Scientist: An isoleucine on one strand of the target sits between two helices of the starting minibinder. The target is a CheW-like domain-containing protein from Pleurocapsales.

Target sequence: MAIFSTLRSRRFANKQQETTQQMITFRLRREWFALPILTIHKVVFLGEIYGDPHRTGISITKYEGREILVIDVGKRIFNNAPEVKLVSEQTDSELPLSVLEQRRYLIILYSEEQNLIGLPIDSQPIMRYATQSAFKVLPENYLVQGNIQCVSSQIIDLPDHPPIFLLETFLLSQPQAINWR

Starting binder: PSEAEVIARIVRLFIRMFRKYLTDDEIAELENGVAAVEPNPSLVDELEELFQRILNQFYERIRRAQ

Predicted complex (target, then binder):
Amino acid sequence: MAIFSTLRSRRFANKQQETTQQMITFRLRREWFALPILTIHKVVFLGEIYGDPHRTGISITKYEGREILVIDVGKRIFNNAPEVKLVSEQTDSELPLSVLEQRRYLIILYSEEQNLIGLPIDSQPIMRYATQSAFKVLPENYLVQGNIQCVSSQIIDLPDHPPIFLLETFLLSQPQAINWR
Amino acid sequence: PSEAEVIARIVRLFIRMFRKYLTDDEIAELENGVAAVEPNPSLVDELEELFQRILNQFYERIRRAQ
């Protein structure tokens, strides 16, 4: 293994002596979120889903021959608020791509009792490494004022990146798989 | 599949996957709602409203346990 290439790519990660956590990061609407990589079973393209995500935010899809729940956490996080500005969404992109280019990714998570649940996301997921010092705690009143639910009070503050909210672990069978010991 | 059939399957799967986070009363309400909608699909909106209420309680209960 080339030590120099690994060291260069992580040169800005701060000091040695700190452990790092592997996180999968992604967008929901215009905000960035993260989950520990250990909570991820697999990332796939989102196939057909059945249900009404505009009302409950929970639907079903087939994964490897069985049905799993697909939980639209964005709907919970943003408290059913509509997406920002229809006009800017309309011009944002994607429009005249072929019909097949409207694929979305599905993160499949481990849940309680070895069950699987799906989390649809609005971007291609990106794996990132975060040191303990990158995790910051927000005052609790900021989360309440922002009308944001289903997130931890922690964010990941990486260089040259908007804040990344740590997604709440209710979708998982256990607390976030982040261990600083 | 009809809207009523889909929501009934979703609710059943939700109960199965998250039973330990639901109270016996919540489970009974959901099971009764599913049973009611199957012969009478016009009750789908009532089942969805019930499910949404229980989802809110479920999320809040889990959030507080952390």

Colleague: That is the target's Ile58, with Arg55 and Arg76 nearby. All the structures and binding changes here are computed, and none is measured.

Scientist: The binder's Glu48 forms a salt bridge with target Arg55, though it also lies near the like charge of target Asp52. Is predicted binding lower or higher after changing Glu48 to Trp?

Colleague: Much lower, and the binder has no reliable placement. Tryptophan gives up the charge pairing and may be too bulky for this polar patch.

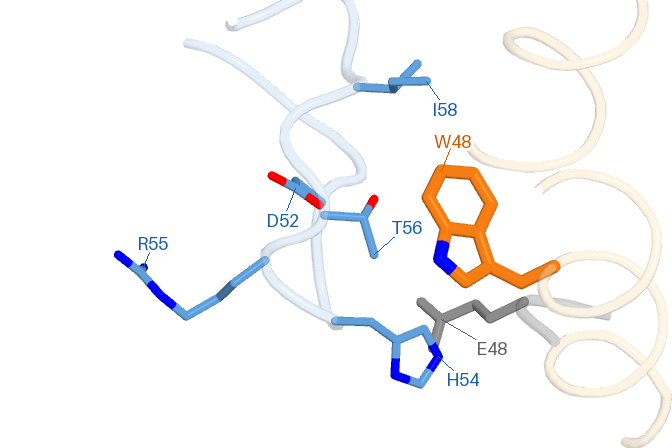
Glu48 to Trp near target Asp52 and Arg55, with the old side chain gray, the new one orange and target residues blue. Throughout, dashed lines are the polar contacts of just the one model drawn; the text goes by what most predictions agree on, which may be fewer bonds.

Scientist: Tyr59, on the third helix, rests against target Arg76 and Phe170. If we change Tyr59 to Gly, which way does modelled binding move?

Colleague: Downward. Glycine only grazes target Gln149. It probably leaves a gap where the ring was, and it also tends to loosen helices.

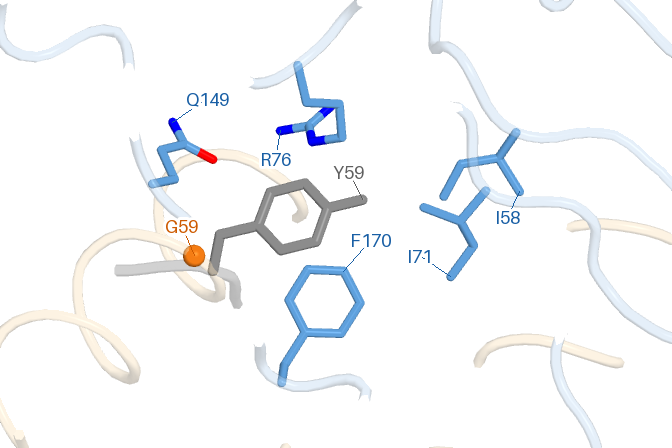
Tyr59 to Gly beside target Arg76, Gln149 and Phe170.

Scientist: Ile10, on the first helix, lies across target Ile58, Ser59 and Ile60. Is predicted binding worse or better with Ile10 to Tyr?

Colleague: Far worse, with no dependable model of the complex. The space against that strand may be too tight for a ring.

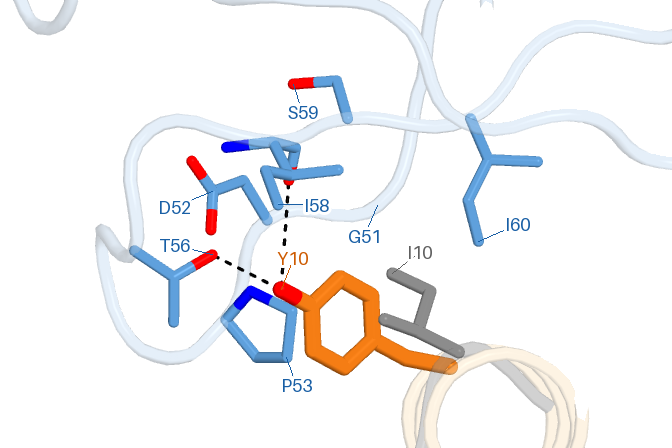
Ile10 to Tyr by target Ile58, Ser59 and Ile60.

Scientist: Take Phe14 to Leu, Lys20 to Gln, Glu48 to Ala and Ile62 to Val together. On the target, Phe14 meets Ile58 and Leu69, Lys20 brushes Glu112 and Glu113, Glu48 pairs with Arg55, and Ile62 meets Phe170. True or false: this predicts a weaker binder.

Colleague: True, much weaker, and its position is uncertain. Losing the ring or the salt bridge could matter, but this step cannot separate the changes.

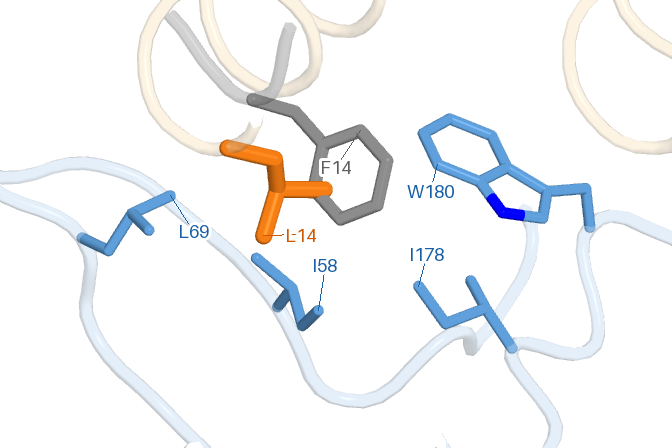
Phe14 to Leu near target Ile58 and Leu69.

Scientist: Met17 nestles against target Leu69 and Ile117. With Met17 to Gln, is the modelled complex more or less stable?

Colleague: More stable, so this becomes the current lead. Gln17 lies against target Asn115, and the binder's Arg9 settles against target Glu67. An amide may suit this polar edge of the hydrophobic patch, although no new hydrogen bond appears.

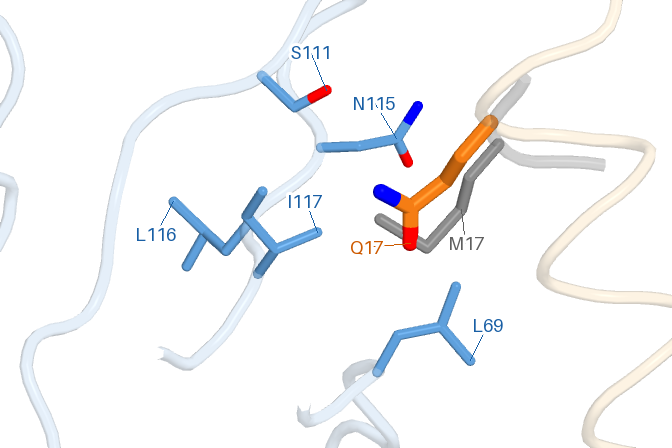
Met17 to Gln among target Leu69, Asn115 and Ile117.

Scientist: Now combine Glu49 to Asp, Leu55 to Lys, Phe58 to Tyr and Gln66 to Tyr. Glu49 has no lasting partner. Leu55 touches target Ile58, the binder's Phe58 touches target Phe170, and Gln66 skims target Glu168 and Thr169. Is predicted binding lower or higher?

Colleague: Lower, despite new contacts. Asp49 pairs with target Arg55, Lys55 and Tyr58 hydrogen-bond to the target backbone at Thr56 and Phe170 respectively, and Tyr66 leans on Phe170. But Lys55 brings a positive charge close to target Arg76, which is one possible cost.

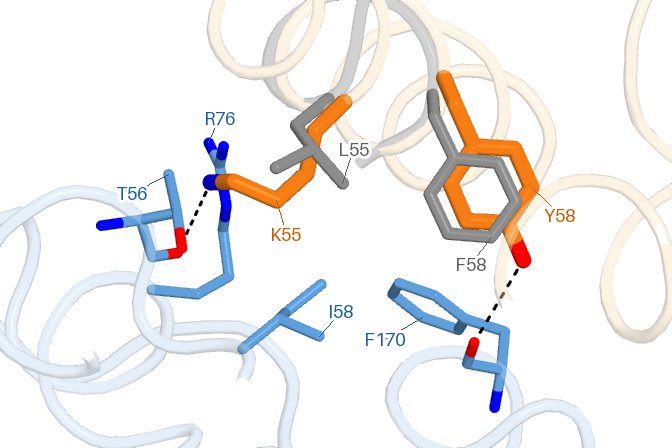
Leu55 to Lys and Phe58 to Tyr near target Thr56, Arg76 and Phe170.

Scientist: On the target, Val6 contacts Tyr50, Ile10 the Ile58 strand and Leu13 Leu69, while Gln66 has only those faint contacts. Suppose the current lead acquires Val6 to Ser, Ile10 to Thr, Leu13 to Val and Gln66 to Asp. Where does expected binding go?

Colleague: Sharply downward, with no trustworthy arrangement of the pair. Together these changes probably strip too much hydrophobic surface from the first helix.

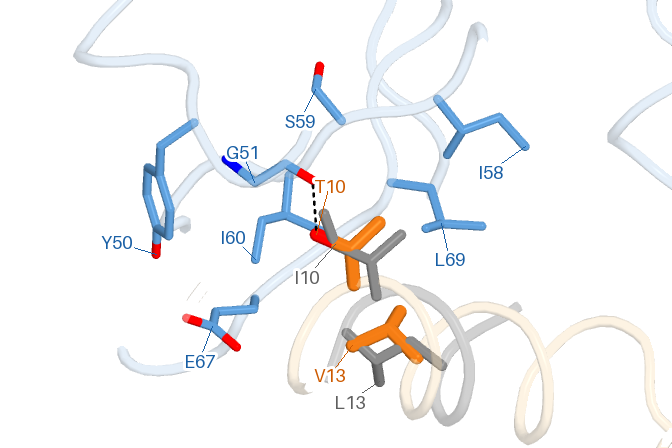
Ile10 to Thr and Leu13 to Val facing target Ile58, Ile60 and Leu69.

Scientist: Tyr59 still rests on target Arg76 and Phe170. Is modelled binding worse or better with Tyr59 to Met?

Colleague: Worse. Methionine keeps Phe170 but misses Arg76, and the binder's Asp45 loses its salt bridge to target Arg55. A flat ring may fit against arginine better than a flexible chain does.

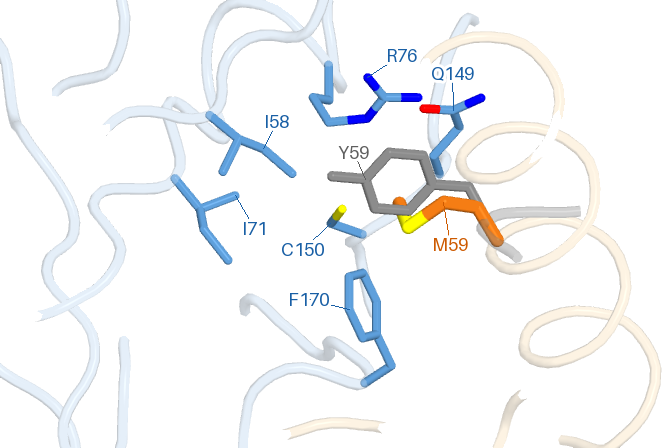
Tyr59 to Met near target Arg76 and Phe170.

Scientist: Glu29, on the middle helix, makes no regular contact with the target. True or false: Glu29 to Arg weakens predicted binding.

Colleague: True. Arg29 finds no partner either, yet the binder shifts, and Ile10, Gln17 and Tyr21 lose contacts with target Ile58, Asn115 and Glu112 respectively. The contacts don't explain why it moves.

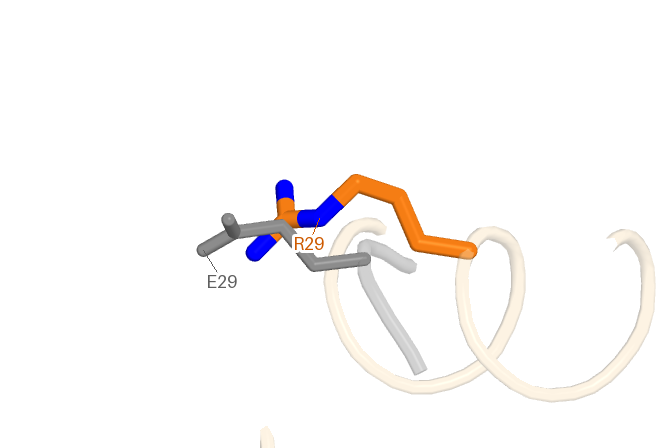
Glu29 to Arg, with no target residue close enough to draw.

Scientist: Leu55 sits on target Ile58. Would Leu55 to Phe make the computed complex more or less stable?

Colleague: Less stable. The ring reaches both Ile58 and Arg76 on the target, but the binder's Phe14 comes off Ile58 and Phe18 comes off target Ile71. Extra bulk here may pry the first helix away.

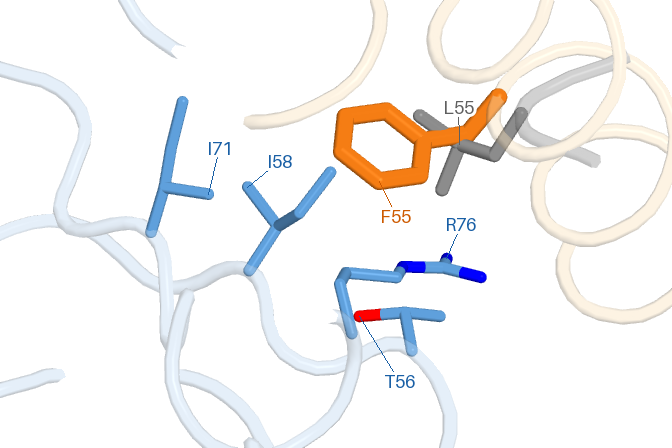
Leu55 to Phe beside target Ile58, Ile71 and Arg76.

Scientist: Ile54 has no consistent target contact. Is predicted binding lower or higher after Ile54 to Val?

Colleague: Neither; it is essentially the same, and the current lead stays. Valine also stays clear of the target, which probably makes the missing carbon unimportant.

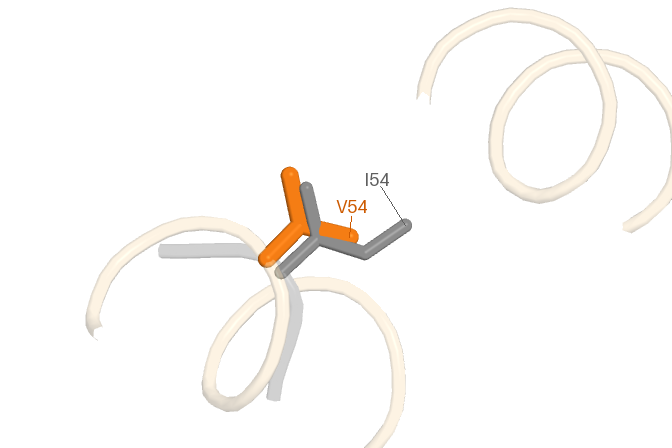
Ile54 to Val, with no target residue within drawing range.

Scientist: Consider Ile10 to Phe, Glu48 to Gln, Gln52 to Ala and Ile62 to Val. On the target, Ile10 covers the Ile58 strand, Glu48 pairs with Arg55, Gln52 grazes Arg55, Thr56 and Arg76, and Ile62 meets Phe170. Which way would modelled binding move?

Colleague: Steeply downward, without a convincing bound position. Another ring at position 10 is a plausible cause, but so is the lost charge at 48.

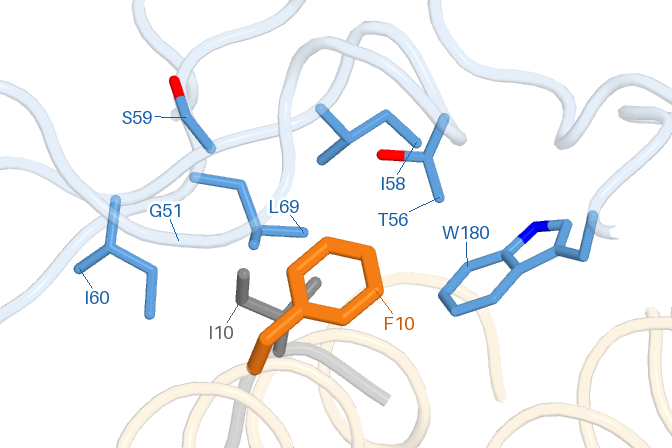
Ile10 to Phe against target Ile58, Ser59 and Ile60.

Scientist: What about Ile62 to Val alone, at that contact with target Phe170? Is expected binding worse or better?

Colleague: Neither, and it isn't kept. Valine still reaches Phe170, which suggests that other changes drove the losses in the earlier combinations containing it.

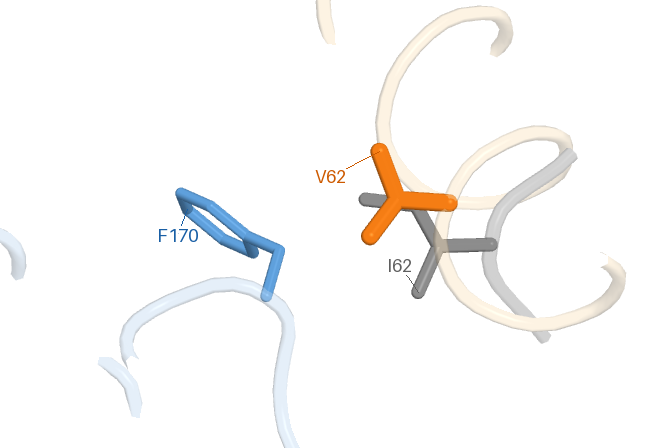
Ile62 to Val next to target Phe170.

Scientist: Next come Glu49 to Asp, Gln52 to Ala, Ile54 to Val and Tyr59 to Phe. Glu49 and Ile54 lack steady partners, Gln52 skims the target's arginines and Thr56, and Tyr59 rests on target Arg76 and Phe170. True or false: predicted binding weakens.

Colleague: False, it strengthens, and all four carry forward into the current lead. Asp49 forms a salt bridge with target Arg55, while Phe59 fits against target Arg76, Cys150 and Leu171. Ala52 makes only glancing contact, and Val54 none. The charge pair and the more hydrophobic ring may both help, but neither is isolated, and Asp49 also appeared in a weaker design.

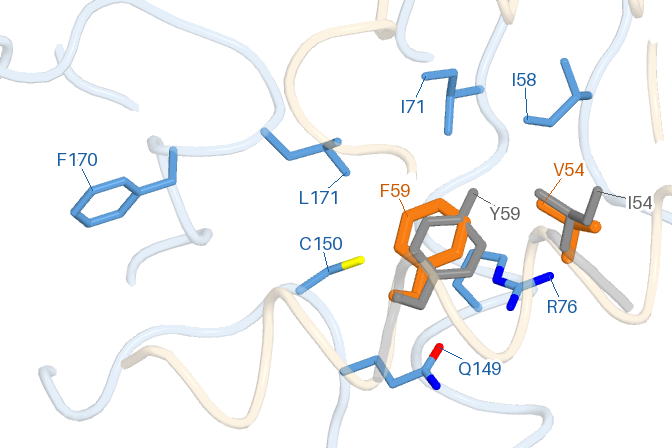
Tyr59 to Phe and Ile54 to Val, with target Arg76, Cys150 and Leu171.

Scientist: Phe14 now lies on target Leu69. With Phe14 to Leu alone, is the modelled complex more or less stable?

Colleague: Far less stable. Leucine scarcely reaches target Ile58 and Leu69, so it seems too small to fill this spot. A salt bridge gained between the binder's Lys20 and target Glu112 doesn't compensate.

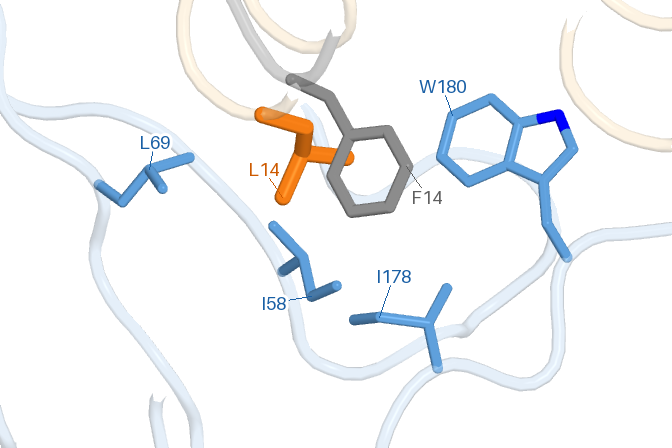
Phe14 to Leu facing target Ile58 and Leu69.

Scientist: Take Glu3 to Arg, Leu13 to Ile, Asn56 to Pro and Ile62 to Val. Glu3 and Ile62 currently have no firm partners, Leu13 touches target Leu69, and Asn56 hydrogen-bonds to target Arg76. Is predicted binding lower or higher?

Colleague: Essentially the same, so the current lead stands. Pro56 loses the hydrogen bond. On the target, Ile13 meets Glu67 and Leu69, Val62 meets Phe170 and Leu171, and Arg3 brushes Asp52. Gains and losses may cancel.

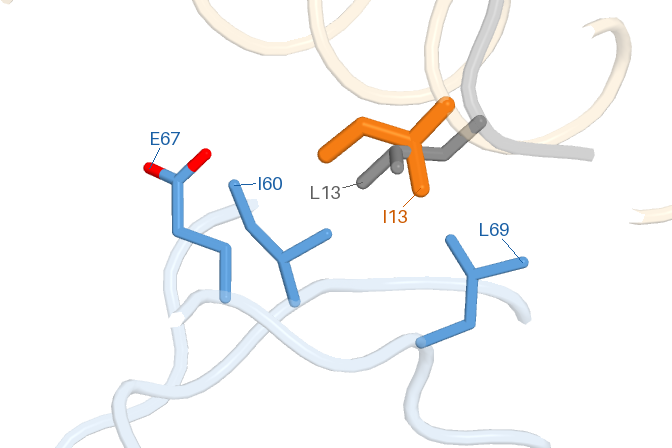
Leu13 to Ile near target Glu67 and Leu69.

Scientist: Suppose we make Phe18 to Tyr, Tyr21 to Trp, Glu48 to Asp and Phe59 to Asn. On the target, Phe18 touches Leu69 and Leu171, Tyr21 hydrogen-bonds to Glu112, Glu48 lies near Asp52, and Phe59 touches Arg76, Cys150 and Leu171. Where does computed binding go?

Colleague: Far downward, and the binder shifts. Tyr18 makes only light contact, Trp21 loses the hydrogen bond, and Phe14 leaves target Leu69. Asp48 pairs with target Arg55 and Asn59 hydrogen-bonds to target Arg76, but these polar gains apparently cannot replace the lost packing.

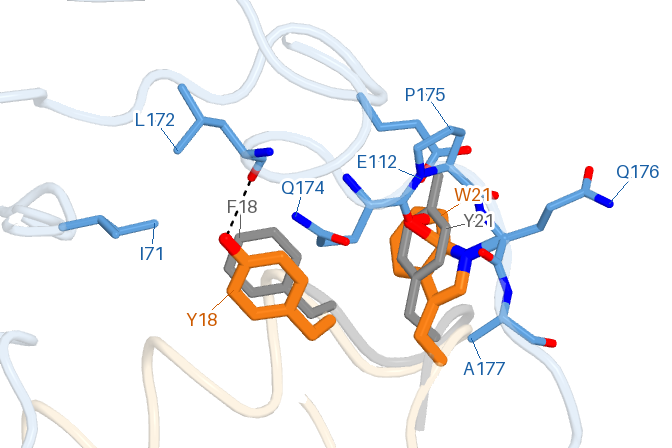
Phe18 to Tyr and Tyr21 to Trp near target Ile71, Glu112 and Gln174.

Scientist: Which design comes out best overall?

Colleague: The one carrying Met17 to Gln, Glu49 to Asp, Gln52 to Ala, Ile54 to Val and Tyr59 to Phe. Its interface is modelled with confidence, and it is predicted to bind far better than the start.

Final binder: PSEAEVIARIVRLFIRQFRKYLTDDEIAELENGVAAVEPNPSLVDELEDLFARVLNQFFERIRRAQ

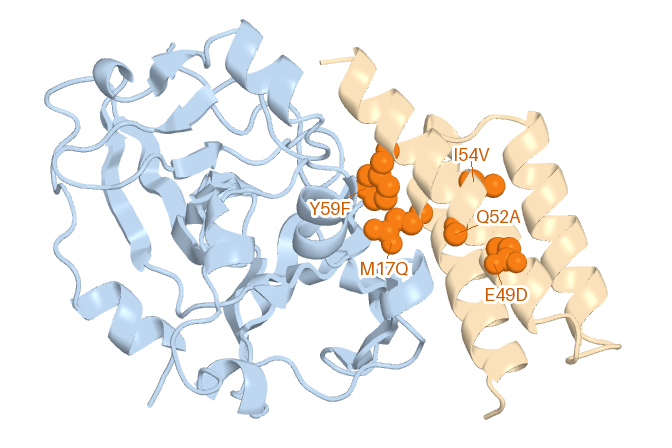
The whole final complex, with the target pale blue, the binder pale orange and side chains that differ from the start as orange spheres.

Scientist: So what does this target want from a binder?

Colleague: The predictions favor close hydrophobic packing over its Ile58 and Leu69, using the binder's Ile10, Phe14 and Leu55, supported by Phe18 and Phe51. They favor an aromatic ring at binder position 59, against target Arg76. Around the edges, they favor Gln17 beside target Asn115 and acidic side chains near target Arg55, with Glu48 retained. Binder positions 54 and 62 tolerate valine.

They argue against rings at binder positions 10 and 55, shrinking Phe14, and removing the ring at 59. Extra polar contacts are no assurance of better predicted binding, and even a charge reversal away from the interface can lower it.